# A minibinder for the helix-and-strand face of an archaeal ATP-dependent zinc protease

The binder covered a surface made of a short helix, the loop after it and neighbouring strands on the ATP-dependent zinc protease from Candidatus Woesearchaeota archaeon. Every structure and every effect on binding described here was computed with a predictive model, and none was measured.

Target sequence: MKRPTIGLSEKVKIQGREVAAKVDTGASRCSIDLNLAAVLHLGPIIGIRDYRNAHGTTTRPVIRAKLEVGGKRFNAIFNVVDRKRLKYKVLIGESIIRRGKFIIDPIRK

Starting binder, 81 residues: QKLEDMSEEELIELVEEEMKYLGFPPDLFKMFLEFFKAQLKSLFKKKKKGGDSDKGKRKIKDLMINFFETMRKFAKKFRKQ

Computed backbone of the complex, before any changes:
Amino acid sequence: MKRPTIGLSEKVKIQGREVAAKVDTGASRCSIDLNLAAVLHLGPIIGIRDYRNAHGTTTRPVIRAKLEVGGKRFNAIFNVVDRKRLKYKVLIGESIIRRGKFIIDPIRK
Amino acid sequence: QKLEDMSEEELIELVEEEMKYLGFPPDLFKMFLEFFKAQLKSLFKKKKKGGDSDKGKRKIKDLMINFFETMRKFAKKFRKQ
């Protein structure tokens, strides 16, 4: 049984638009930059969830969007966060890595 | 006043006024407001570039209705203290 391989970063599609994403095994849920989510017209907000990082816990809105990564399509939930100053506006979290049954190759480009 | 006829600035002011009495924690208030502002700016940008004026007005009206419904729904979580 062949499992698809993805790298530590990937080109993904969100609602049909191509975006660079970081693959983050340390994050349970995907995240997306609030400005990008707005430009893509994502929404409605479907909930609020605790968002934990190295600096503590905050509460963040979550949205649903169609995601294509590693040749597979998902209806995924994203935390809406401010990633204005970060290289990757999208994080792919553990939930999607598990659902896609992806193998992660850290030297893949 | 009809939502679809309001300016971007008028809509932002309306939302800010409605939100400040809902009791959200400051960080969440800021995140909701910033996300709303970004969504609204994107819709007004498309409206200015031409295209279907009635479609643009409808999208803005839908954004406002959905946003207020969402805010009122989630504000209940913070009023139970």

The binder used its second and third helices. On helix 2, M31, F32 and F35 covered a hydrophobic patch that included target L34, I45 and P61, while L28 rested against target I48 and T59. Helix 3 lay along target residues I45 to I48. Each design was made from the best one so far, called the template, and compared with it. Mutated positions always refer to the binder.

## The strand at target T58 and T59

Changing D to L at position 27 was predicted to diminish binding. The aspartate, on helix 2, had only grazed target T58, and the leucine made similarly faint contact with target T58 and T59. Farther away, binder L43 settled against target H41. These contacts did not explain the decline, and D27 stayed.

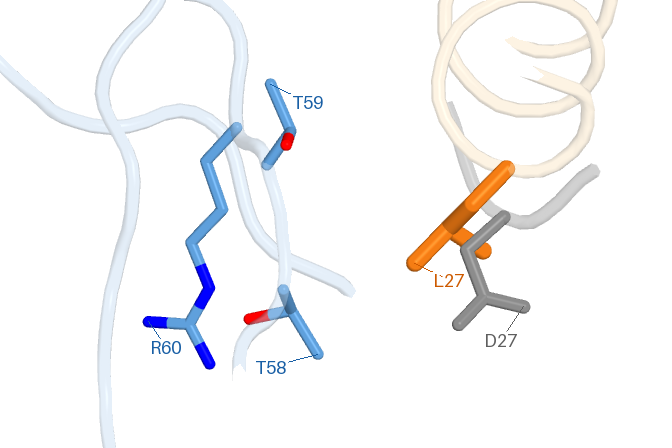
D to L at position 27, with the old side chain in gray, the new one in orange and target T58, T59 and R60 in blue. These views use one predicted model apiece and draw its polar contacts as dashes; the text follows the consensus of the predictions, so the two can differ.

With L to V at position 28, the design was predicted to bind more tightly. Leucine had leaned on target I48 and T59, whereas valine sat against target T58 and hydrogen-bonded through its backbone to target T59, including a backbone-to-backbone bond. Binder F29 took up the contacts with target I48 and T59, and binder M31 reached target D82. The shorter side chain may have let the main chain approach the strand's polar groups. This design became the template.

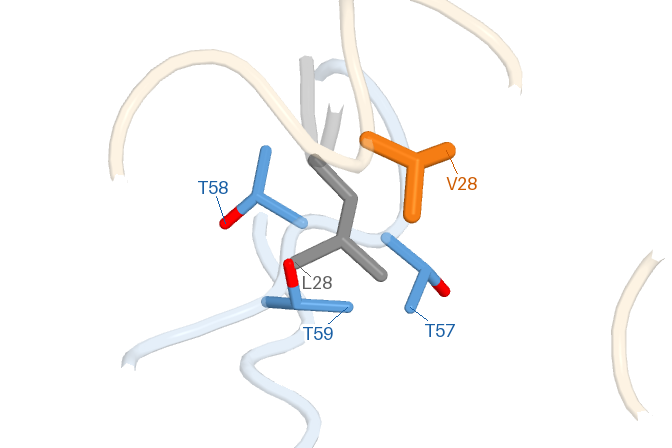
L to V at position 28 beside target T57, T58 and T59, with the old binder laid onto the new pose.

## The target helix and the surfaces around it

The next design combined F to M at position 29, F to N at position 35, K to R at position 46 and N to F at position 66, and was predicted to be strongly deleterious. It could not be placed reliably on the target. In the template, F35 had filled a patch formed by target L34, A37, A38, I45, P61, I63 and V80. Binder N66 had bonded to the backbone of target I45, and binder K46 had brushed target H41. A small polar asparagine probably suited the hydrophobic patch poorly, but no single mutation could be blamed, and none was kept.

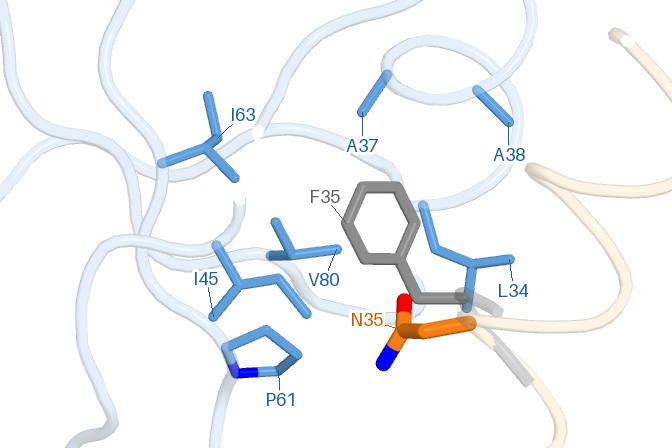
F to N at position 35, laid onto the earlier design's pose, among target L34, A37, A38, I45, P61, I63 and V80.

A to Y at position 38 was predicted to diminish binding greatly. The alanine, on helix 2, had sat just within reach of target L34, N35 and A38. Tyrosine pressed against all three, but binder V28 lost its contact with target T58 and its bonds to target T59. The large ring may have propped the binder helix away from the strand, so that a local gain cost more elsewhere. Alanine was retained.

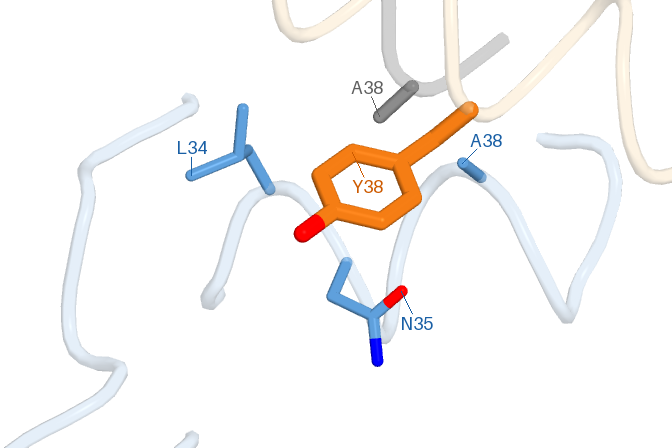
A to Y at position 38, facing target L34, N35 and A38.

On helix 3, N to H at position 66 was predicted to be neutral. Histidine stayed against target P44 but lacked asparagine's hydrogen bond to the target I45 backbone. Binder V28, F29 and F35 also lost contact with target T58, I48 and I63, respectively. These interactions appeared dispensable here, and the template was unchanged.

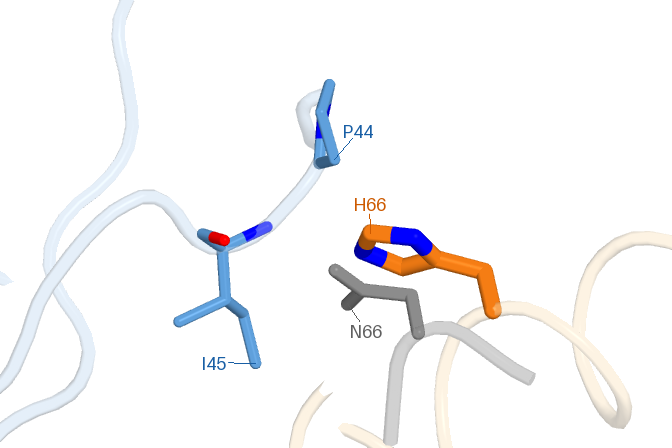
N to H at position 66, next to target P44 and I45.

A design carrying F to Y at position 29, M to Q at position 31, A to D at position 38 and F to M at position 74 was predicted to bind far more weakly. No dependable bound arrangement emerged. In the template, M31 had lain across target L34, P61, V81 and D82, and both phenylalanines had touched target I48. Adding polar groups and a charge to a largely nonpolar face may have made it costly to bury, although the individual effects could not be separated. The design was set aside.

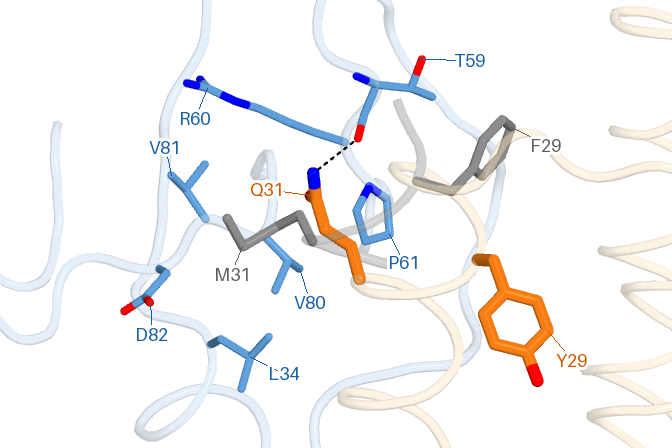
M to Q at position 31 and F to Y at position 29, with target residues including L34, T59, P61, V81 and D82.

## The loop at target H41 and L42

L to M at position 43 was predicted to be deleterious. Both side chains only skimmed target H41 from helix 2, yet with methionine, binder V28 lost its hold on target T58 and T59. The local contacts did not explain that distant change, and leucine stayed.

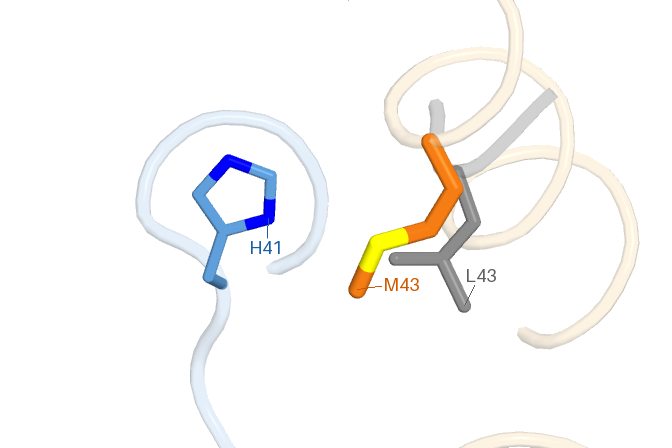
L to M at position 43, near target H41.

Much weaker binding was predicted for Q to A at position 39. Glutamine had rested on target A38 and hydrogen-bonded to the backbone of target L42, while the alanine design could not be positioned with confidence. Alanine has neither the reach nor the amide needed for that bond, which suggested that Q39 anchored helix 2 to the loop. Glutamine was kept.

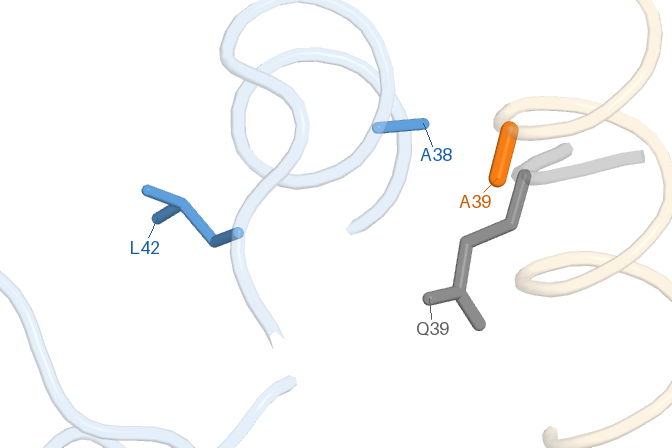
Q to A at position 39, with target A38 and L42.

## Along binder helix 2

D to V at position 27 was predicted to leave binding about the same. Like aspartate, valine made only glancing contact with target T58. Neither hydrophobic replacement tried here had found much surface to bury, and D27 remained.

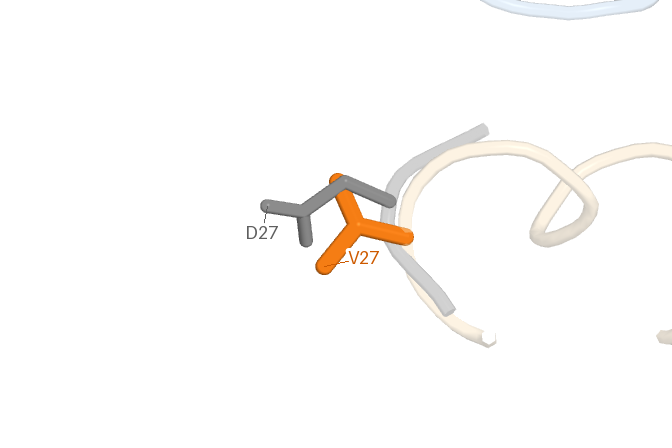
D to V at position 27, with no target residue close enough to be drawn.

A to I at position 38 was predicted to be highly deleterious. Isoleucine turned alanine's light contacts with target N35 and A38 into firm ones, and binder E34 met target L34. As with tyrosine, however, binder V28 came away from target T58 and T59. An aromatic and an aliphatic side chain had now behaved alike, pointing to size as the likely problem. The mutation was dropped.

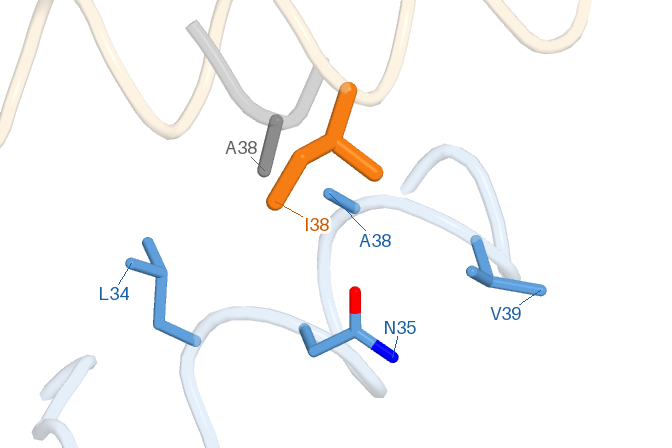
A to I at position 38, facing target L34, N35, A38 and V39.

S to V at position 42 was predicted to boost binding. Serine had hydrogen-bonded to target H41 and the backbone of target A38. Valine gave up both bonds and nestled against target A38 and V39, while binder F29 lost contact with target I48. Covering these nonpolar side chains was plausibly worth more than hydrogen bonds for which water could compete. The new template carried V28 and V42.

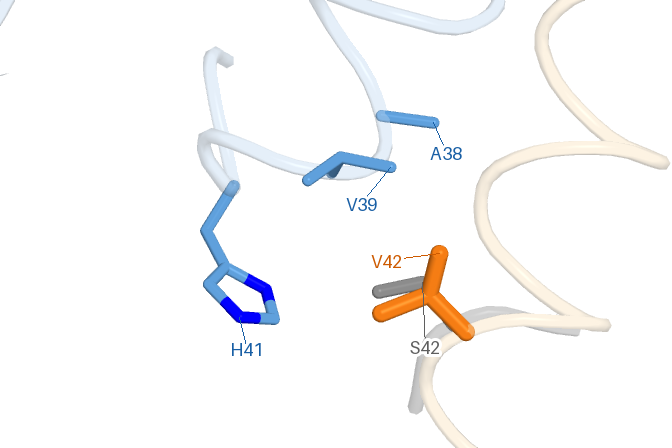
S to V at position 42, beside target A38, V39 and H41.

## The stretch from target P44 to I48

For N to D at position 66, the predicted effect was neutral. In this template, asparagine only brushed target P44 and I45, and aspartate made no lasting contact. There seemed to be little to lose, in agreement with the histidine result, and N66 stayed.

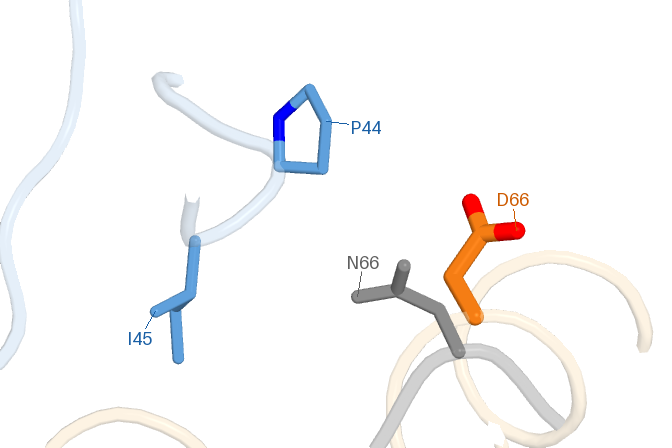
N to D at position 66, near target P44 and I45.

The design with F to T at position 29 was predicted to bind more weakly. Phenylalanine had lain against target T59, but the smaller threonine found no consistent partner. Binder K77 gained contact with target I48, while binder V28 lost its interactions with target T58 and T59. The ring may have helped seat its neighbour on the strand, and it was retained.

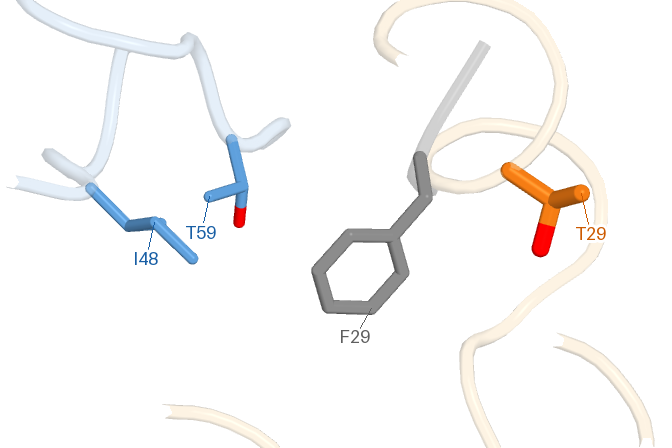
F to T at position 29, with target I48 and T59.

## The central patch around target P61

M to E at position 31 was predicted to make little difference. Glutamate gave up methionine's contacts with target L34 and P61, kept those with target V81 and D82, and hydrogen-bonded to the D82 backbone. Binder E34 reached target L34, and binder N66 regained its contact with target P44 and its bond to target I45, while binder F74 left target G47. Gains and losses apparently balanced, and the template stood.

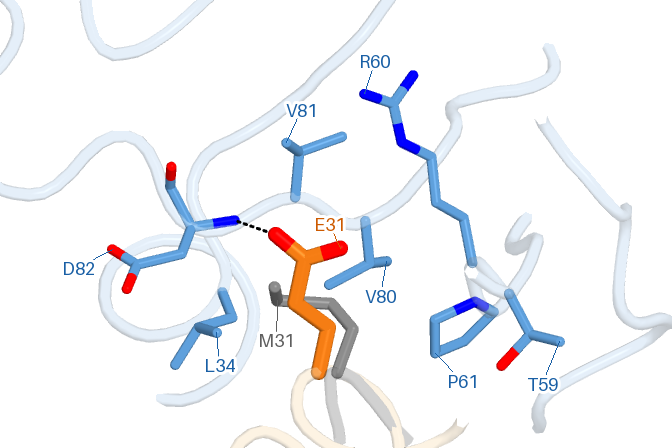
M to E at position 31, with target residues including L34, P61, V81 and D82.

F to I at position 35 was predicted to diminish binding sharply. Isoleucine still touched target L34, A37 and I45, but no longer reached target A38, P61 or V80. The binder shifted, bringing its A38, Q39 and V42 against target A38, G43 and H41, respectively, and detaching its V28 from the strand. Hydrophobicity alone seemed insufficient without the ring's length and breadth. F35 was kept.

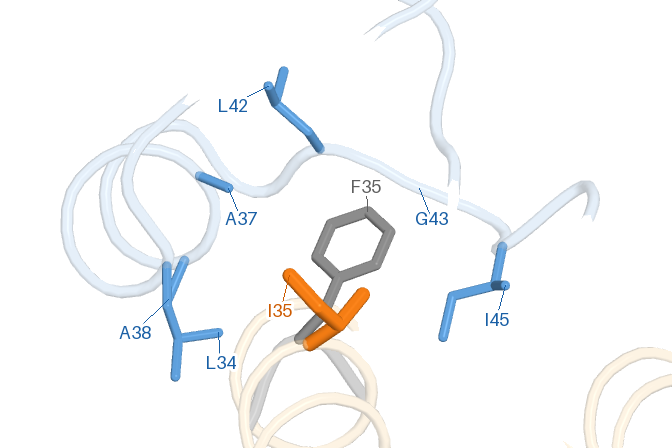
F to I at position 35 among target L34, A37, A38, L42, G43 and I45, with the old binder laid onto the new pose.

Together, M to H at position 31, F to M at position 32, T to S at position 70 and F to I at position 74 were predicted to be beneficial. Histidine left the site that M31 had occupied, lay against target R60, and hydrogen-bonded to both R60 and the target T59 backbone. Binder M32 only skimmed target I45, I48 and P61, which phenylalanine had covered. On helix 3, S70 kept threonine's contact with target I45 and added a bond to its backbone, while I74 preserved the contacts with target G47 and I48.

Binder V28 moved from target T58 and T59 to target I48, but binder D27 now bonded to both the backbone and side chain of target T59. This new polar network may have more than replaced the valine's bonds, although no single mutation could be credited. All four were carried forward.

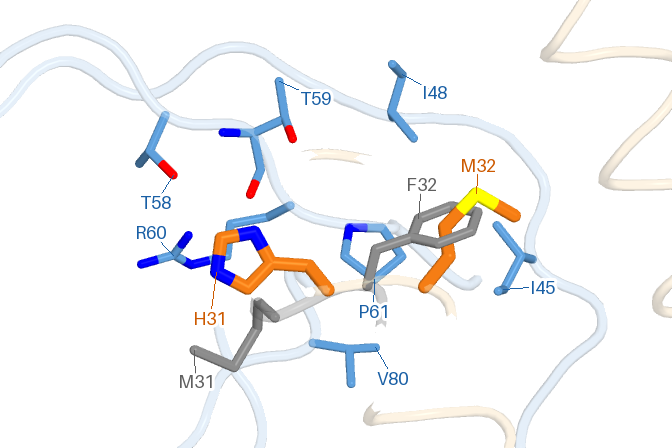
M to H at position 31 and F to M at position 32, with target residues including I45, I48, T59, R60 and P61.

## The whole interface

The best design carried V28, H31, M32, V42, S70 and I74. It was predicted to bind far more tightly than the starting binder, and its interface was modelled with confidence.

Final binder: QKLEDMSEEELIELVEEEMKYLGFPPDVFKHMLEFFKAQLKVLFKKKKKGGDSDKGKRKIKDLMINFFESMRKIAKKFRKQ

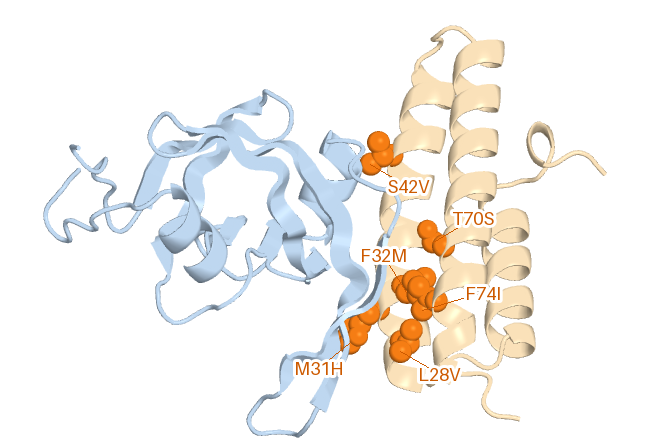
The final complex, with the target in pale blue, the binder in pale orange and the side chains that differ from the start as orange spheres.

The predictions favored a hydrophobic centre bordered by hydrogen bonds to the target's backbone. On binder helix 2, that meant a broad aromatic ring at position 35 over target A37, A38, I45 and V80, a glutamine at 39 reaching the target L42 backbone, and a compact nonpolar residue at 42 against target A38 and V39. Valine was preferred to leucine at position 28, and phenylalanine to threonine at 29.

They also favored hydrogen bonds to target T59, supplied either by the binder's V28 backbone or by its D27 and H31. In the best design, helix 3 added a small hydroxyl side chain at position 70 for the target I45 backbone, and nonpolar F67, I74 and F78 over target I45 and I48, though none of these was tested alone. Binder K46 bonded to target H41, while binder K77 sat near the similarly charged target R49, a possible but untested liability.

The predictions argued against bulk at binder position 38, removing the ring at 35 or 29, shortening Q39, and placing leucine at 27 or methionine at 43. Extra contact with the target helix was not predicted to pay when it cost the bonds to target T59.